The site on this histidine-containing phosphotransfer protein, from the gourd family Cucurbitaceae, posed a mixed chemical problem. Its helices presented greasy side chains right beside charged and polar ones, so a binder had to cover hydrocarbon without stranding groups that needed water or a partner. All structures and binding outcomes here were computer predictions, not measurements.

The target sequence: MALSILKGLLQDYVQSLIEERIVNERFSQILTKFEEPDCVQLINIYLRDVESILSELSITVDSLDLDFSKLSLLADKIEKKSTRIGAQHMKLAATRLIEACDKEDQKIVSQDFNWMKHEFTITQNKFQPVIQMEQRILRVMSKPKYT

The starting design, a 66-residue helical minibinder: PPEIFLRAFKAAVKAGDRELFMSIFEIFLTFLKGAEESGDLSEEERKELERYAKLFIELAEESERQ

Folding the sequences together gives this model.
Amino acid sequence: MALSILKGLLQDYVQSLIEERIVNERFSQILTKFEEPDCVQLINIYLRDVESILSELSITVDSLDLDFSKLSLLADKIEKKSTRIGAQHMKLAATRLIEACDKEDQKIVSQDFNWMKHEFTITQNKFQPVIQMEQRILRVMSKPKYT
Amino acid sequence: PPEIFLRAFKAAVKAGDRELFMSIFEIFLTFLKGAEESGDLSEEERKELERYAKLFIELAEESERQ
Repeated sequence: MALSILKGLLQDYVQSLIEERIVNERFSQILTKFEEPDCVQLINIYLRDVESILSELSITVDSLDLDFSKLSLLADKIEKKSTRIGAQHMKLAATRLIEACDKEDQKIVSQDFNWMKHEFTITQNKFQPVIQMEQRILRVMSKPKYT
Repeated sequence: PPEIFLRAFKAAVKAGDRELFMSIFEIFLTFLKGAEESGDLSEEERKELERYAKLFIELAEESERQ
């Protein structure tokens, strides 16, 4: 049955993301709790929100006089959003940046911001198959049952 | 890991469901593109994924001839 095969593939793929620690078990719980369109929306909103915050961070990091409080506030937003959806690597990257901001170490802030951008690229790419599988499951479930 | 995709492909073949098979193949291509863009692949991992992609293409072509 197509539905059970797709759901099995999704489950196996998400388990592999947990084993890589890209996500934690909260991510899996969200996928179990919500219907497919809501899961797709939650993931897409997360990716857009974090991408927007990263753009603001980039501008702030490039300023002549670094505002460590603003950088820390923006990183805290990413940390909280990542914790809520279960994006573990993004949460850890944001935590590192917050700590660097607290120490007011410009060199480490720059390094940790670049690392966070790298982690976001990985997370975004690894989330695309999840989105695609959820959309395919929804398509299968919505087909008319005619012979 | 490409093994999860292989298991799903085999199940689609057993079910005789071409549409499902092609859906899994499209998802595998999304996975492959993401792995390439992330830059996390060793040369050996890249070659392994290419072998799976070729196998899956051959299976898709056989399915179309039926």

The binder's first helix lay along the target's Ile5, Leu9, Asp12 and Tyr13, while its second reached from the target's N-terminus across the stretch from Asn125 to Arg136. Each step mutated the binder and was compared with the reference, the best design up to that point.

## Step 1: Positions 4, 23 and 38

With Ile4Val, Ser23Ala and Ser38Ile, computed binding went up. Ser38, on the second helix, had hydrogen-bonded to the target's Asn125, whereas isoleucine packed against Ile122, Asn125 and Lys126. Ala23 stayed against target Arg136, Val4 kept Asp12 but let go of Leu9 and Tyr13, and binder Phe5 reached target Met133. Broader nonpolar packing at position 38 was a plausible cause, though no mutation was tested alone. This design became the reference.

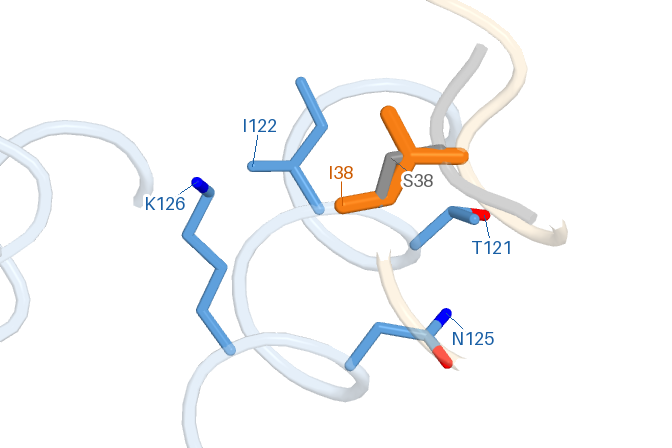
Ser38Ile beside target Ile122, Asn125 and Lys126, with the old side chain gray, the new one orange and target residues blue. Here and below, any dashes link polar atoms that lie close in one sampled model; the description keeps to bonds found in a majority of the models.

## Step 2: Positions 20 and 27

Leu20Lys and Ile27Thr were predicted to be very damaging, and the binder could not be placed reliably. Both sat on the second helix, where Leu20 had covered the target's Ala2, Ile5 and Leu6, and Ile27 its Pro129, Gln132 and Met133. A charge and a hydroxyl probably suited these largely greasy patches poorly.

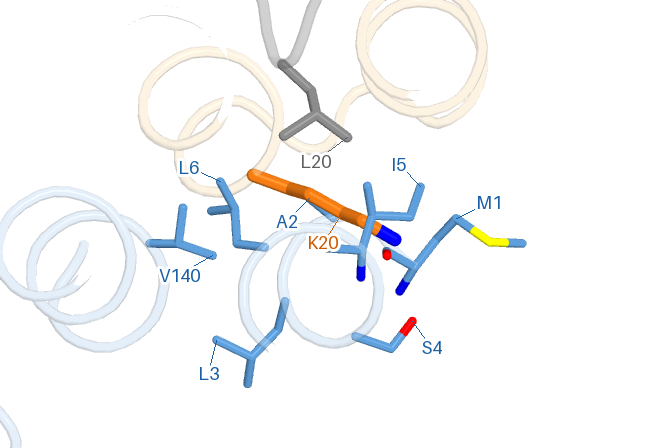
Leu20Lys, overlaid on the earlier pose, near target Ala2, Ile5 and Leu6.

## Step 3: Positions 1, 7 and 20

Pro1Arg, Arg7His and Leu20Lys gave what was expected to be a much weaker binder, again without a trustworthy pose. Pro1 had rested on target Ser16, and Arg7 had formed a salt bridge with target Asp12 that a shorter, mostly neutral histidine would struggle to keep. The recurrence of Lys20 made it a suspect, without clearing its companions.

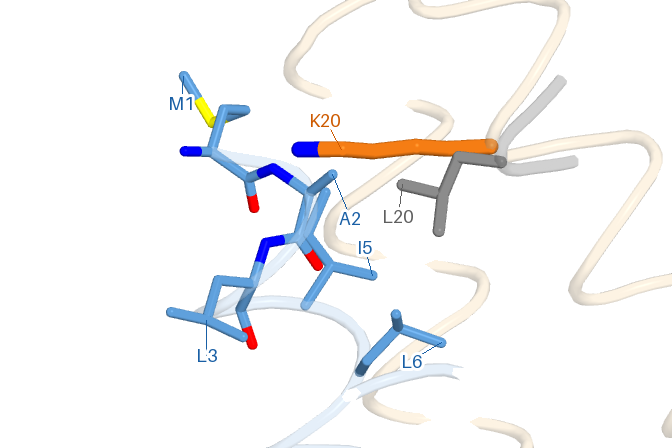
Leu20Lys, superimposed on the earlier pose, with target residues including Ala2, Ile5 and Leu6.

## Step 4: Positions 4, 7 and 24

Computed binding fell steeply with Val4Tyr, Arg7Pro and Ile24Pro, and no dependable pose emerged. Val4 and Arg7 had met the target's Asp12, and Ile24 its Leu9. Proline lacks the backbone hydrogen that helices rely on, so placing one in each contact helix probably distorted both, obscuring any effect of the tyrosine.

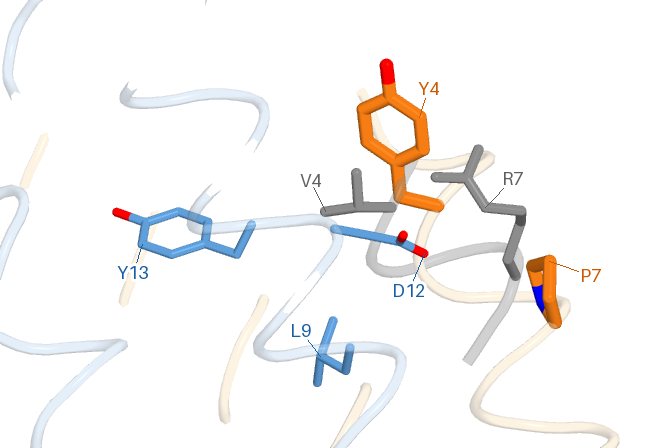
Val4Tyr and Arg7Pro, overlaid on the earlier pose, beside target Leu9, Asp12 and Tyr13.

## Step 5: Positions 4 and 11

Val4Arg and Ala11Gly, both in the first helix, were predicted to be very harmful. Arg4 added a salt bridge to target Asp12, but Gly11 barely reached the target Ile5 that alanine had packed against. Binder Pro1, Phe5 and Ile27 lost target Ser16, Met133 and Pro129, respectively. Binder Asp40 paired with target Lys126 but also approached the like-charged target Glu20. The new ion pairs apparently did not make up for lost packing, and glycine may have loosened the helix.

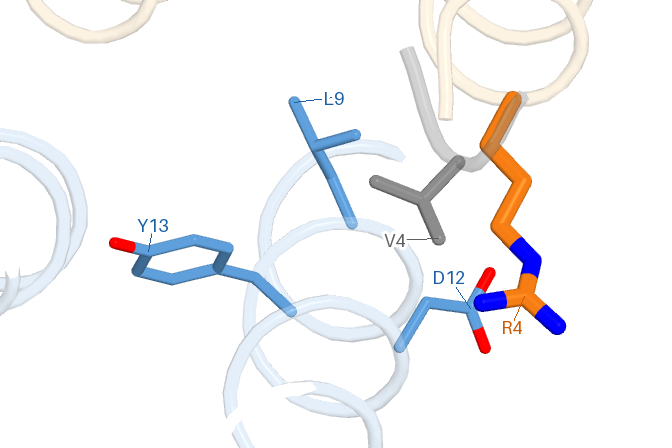
Val4Arg beside target Leu9, Asp12 and Tyr13.

## Step 6: Positions 12, 23 and 27

Ala12Trp, Ala23Tyr and Ile27Ser sent computed binding sharply down and left the pose uncertain. Binder Ala12 had only grazed target Ile5, and Ala23 had sat against target Arg136. Large rings may have crowded these places, while serine offered little of the hydrocarbon that Ile27 had laid on the target's Pro129 and Met133.

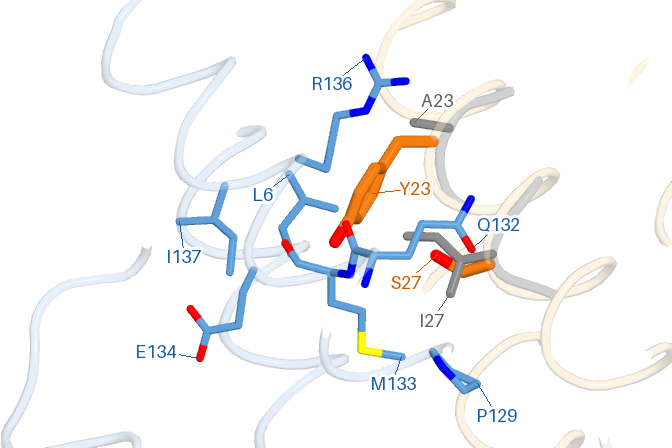
Ile27Ser and Ala23Tyr, overlaid on the earlier pose, near target Pro129, Gln132, Met133 and Arg136.

## Step 7: Positions 26 and 27

Glu26Asp with Ile27Thr was expected to be a weaker binder. The shorter Asp26 gave up the salt bridge to target Arg136 and only brushed Gln132. Thr27 kept the target's Pro129 and Met133 but lost Gln132, while binder Phe5 and Phe31 came away from target Met133 and Tyr13, respectively. Either the missing ion pair or the thinner packing could have been responsible.

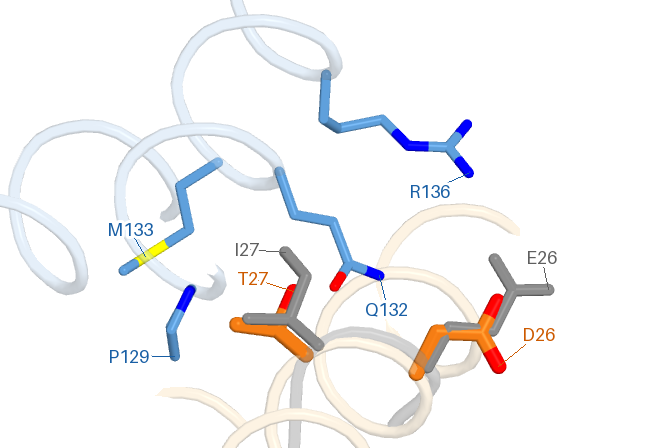
Ile27Thr and Glu26Asp with target Pro129, Gln132, Met133 and Arg136.

## Step 8: Positions 26 and 32

Glu26Asp with Leu32Lys was predicted to be advantageous. Asp26 again lost the bridge to target Arg136, position 32 had no lasting target contact before or after, and binder Phe5 gained target Tyr13. The mutated residues' own contacts did not explain the gain. However, the bridge was evidently dispensable here, pointing to Ile27Thr as the likelier problem in step 7. Both mutations were carried into the new reference.

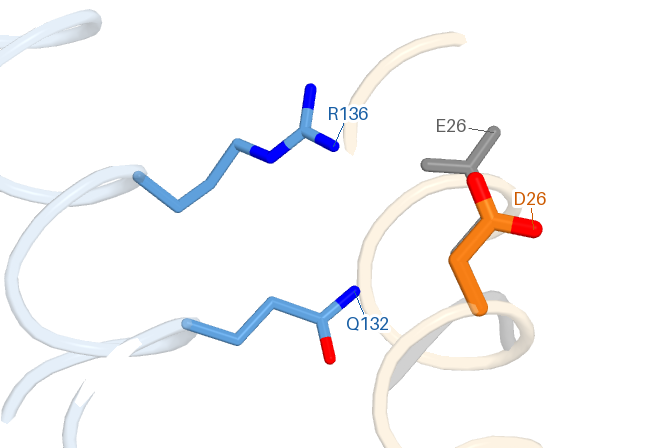
Glu26Asp near target Gln132 and Arg136.

## Step 9: Positions 7 and 53

Computed binding went down with Arg7Lys and Ala53Asp. Lysine preserved the salt bridge to target Asp12, and position 53, on the third helix, stayed clear of the target, so the contacts offered no explanation. Aspartate favors helices less than alanine does and may have unsettled the binder itself.

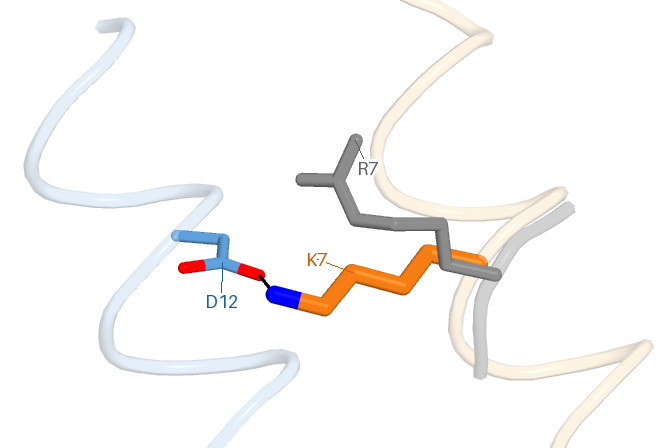
Arg7Lys beside target Asp12.

## Step 10: Positions 4 and 20

Val4Ala and Leu20Asp were predicted to be harmful. Valine, which in the reference packed on the target's Leu9 and Asp12, gave way to an alanine that scarcely reached either. Asp20 left the target's Ala2, Ile5 and Leu6 to lie against Met1 and hydrogen-bond to its backbone, and binder Phe5 lost target Met133. The new bond seemed poor compensation for uncovering greasy surface.

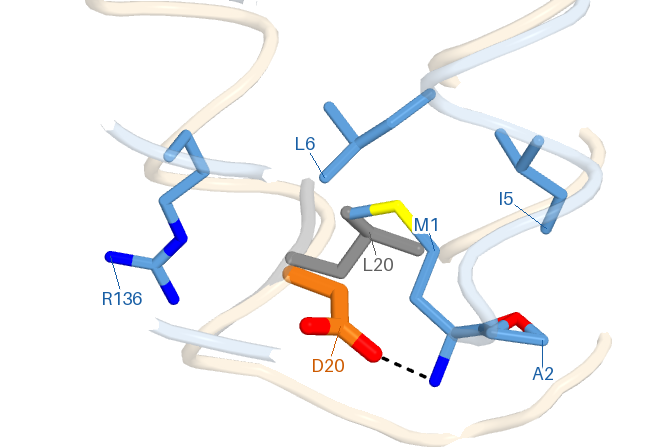
Leu20Asp among target Met1, Ala2, Ile5, Leu6 and Arg136.

## Step 11: Positions 1, 2 and 7

Pro1Ser, Pro2Ser and Arg7Lys yielded a design expected to bind more weakly. Ser1 hardly touched the target Ser16 on which proline had rested, position 2 remained off the interface, and Lys7 still paired with target Asp12. Binder Phe5 lost target Tyr13, perhaps because serines made the start of the helix more flexible.

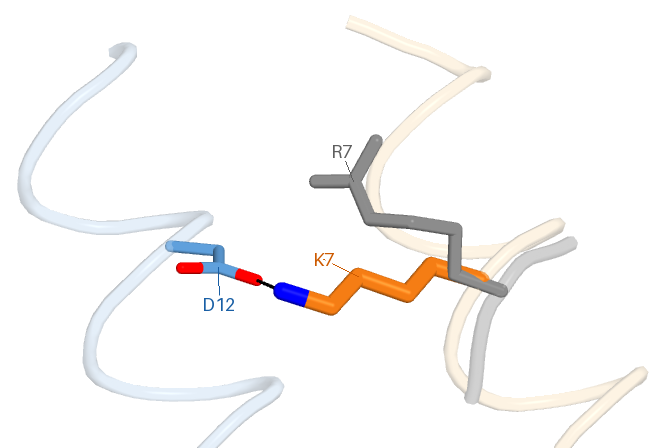
Arg7Lys with target Asp12.

## Step 12: Positions 7 and 61

Arg7Lys with Glu61Ala was predicted to be tolerated, leaving the reference in place. Lys7 held the bridge to target Asp12, and position 61, on the third helix, made no steady target contact in either form. Lysine thus looked an adequate substitute, suggesting that the losses in steps 9 and 11 came mainly from its companions.

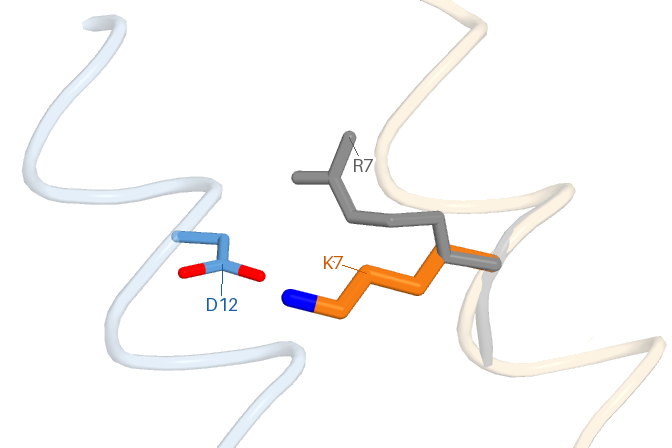
Arg7Lys next to target Asp12.

## Step 13: Positions 5 and 30

With Phe5Met and Thr30Ile, computed binding dropped a long way. Phe5 had spanned the target's Leu9, Tyr13 and Met133, but methionine kept only Leu9. Ile30 packed on target Gln128, Pro129 and Gln132, yet lacked threonine's hydroxyl for the hydrogen bond to Gln132. Binder Arg7, Ala11 and Ile27 also lost target Asp12, Ile5 and Pro129, respectively. Removing the broad ring, the hydroxyl or both may have loosened the whole fit.

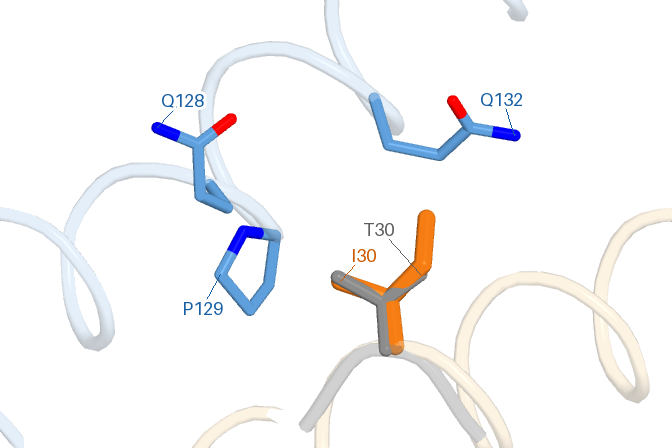
Thr30Ile against target Gln128, Pro129 and Gln132.

## Step 14: Positions 11 and 19

Ala11Arg and Glu19Asp were predicted to be harmless, with no gain to carry forward. Arg11 still packed on target Ile5, presumably through its hydrocarbon stem. The shorter Asp19 lost the salt bridge to Lys143 in the target's tail, suggesting that this ion pair contributed little.

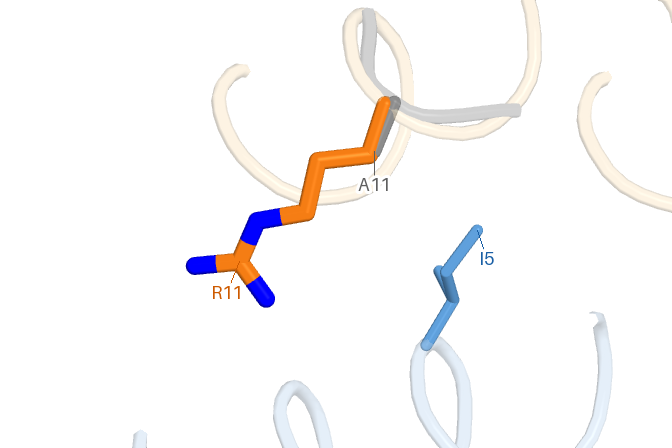
Ala11Arg beside target Ile5.

## Step 15: Positions 23 and 38

The variant carrying Ala23Gln and Ile38Leu was expected to be a far weaker binder. Gln23 stayed against target Arg136, while Leu38 kept target Ile122 and Asn125 but traded Lys126 for Thr121. Binder Asp26 gained a bridge to target Arg136, and Val4 lost target Leu9. Extra bulk at 23 or different branching at 38 may have upset the fit.

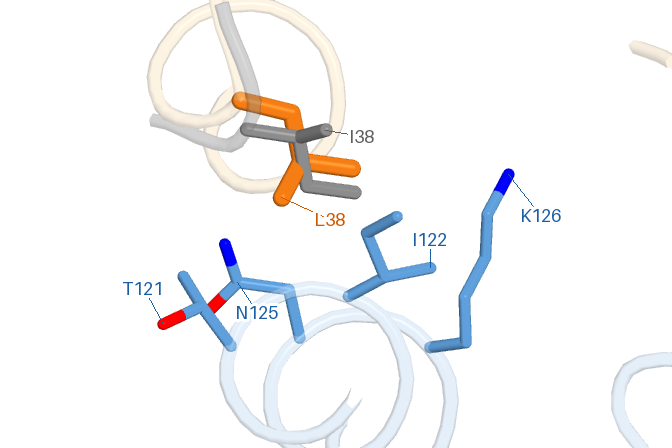
Ile38Leu among target Thr121, Ile122, Asn125 and Lys126.

## Step 16: Positions 20, 37 and 38

Leu20Gly, Glu37Gln and Ile38Leu were predicted to be highly damaging. The pose shifted, with Gly20 abandoning target Ile5 and Leu6 and only skimming Ala2. Position 37 remained marginal near target Asn125, and Leu38 again exchanged target Lys126 for Thr121. Binder Asp26 bridged to target Arg136, while Phe5 lost Met133. Stripping away Leu20's side chain was a likely cause, though Leu38 also remained a suspect.

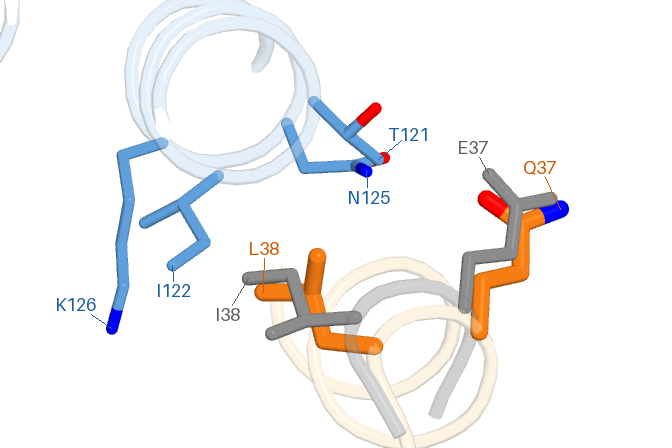
Ile38Leu and Glu37Gln near target Thr121, Ile122, Asn125 and Lys126.

## What the target wanted

The best design came from step 8 and carried Ile4Val, Ser23Ala, Glu26Asp, Leu32Lys and Ser38Ile. It was expected to be a much stronger binder than the start, with a confidently modelled interface.

Its sequence: PPEVFLRAFKAAVKAGDRELFMAIFDIFLTFKKGAEEIGDLSEEERKELERYAKLFIELAEESERQ

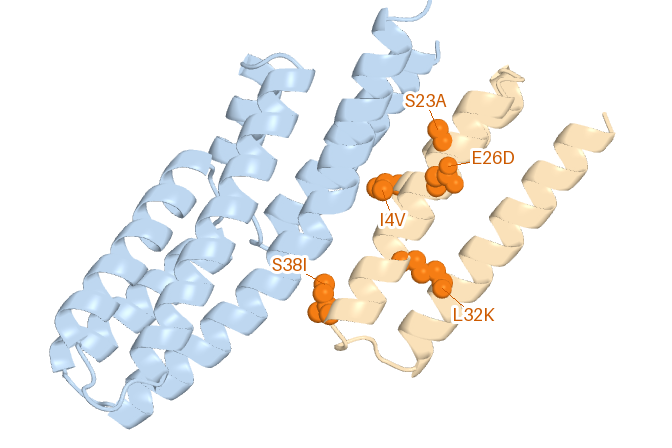
The final complex, with the target pale blue, the binder pale orange and side chains that differ from the start as orange spheres.

Although mutations always came in groups, the predictions favored well-fitted nonpolar side chains: Leu20 on the target's Ala2, Ile5 and Leu6, Ile27 on Pro129 and Met133, Ile38 on Ile122 and Lys126, and Phe5 across Leu9, Tyr13 and Met133. Binder Val4, Ala8 and Ile24 covered target Leu9, with Phe31 on Tyr13, Pro1 on Ser16 and a small Ala23 against Arg136.

Among polar contacts, the predictions favored keeping Thr30's hydroxyl for target Gln132 and arginine or lysine at position 7 for target Asp12. Salt bridges to the target's Arg136 and Lys143 appeared optional. The changes to avoid were charge or glycine at 20, small polar residues at 27, bulk at 23, proline or glycine within the contact helices, and any new ion pair gained at the expense of packing.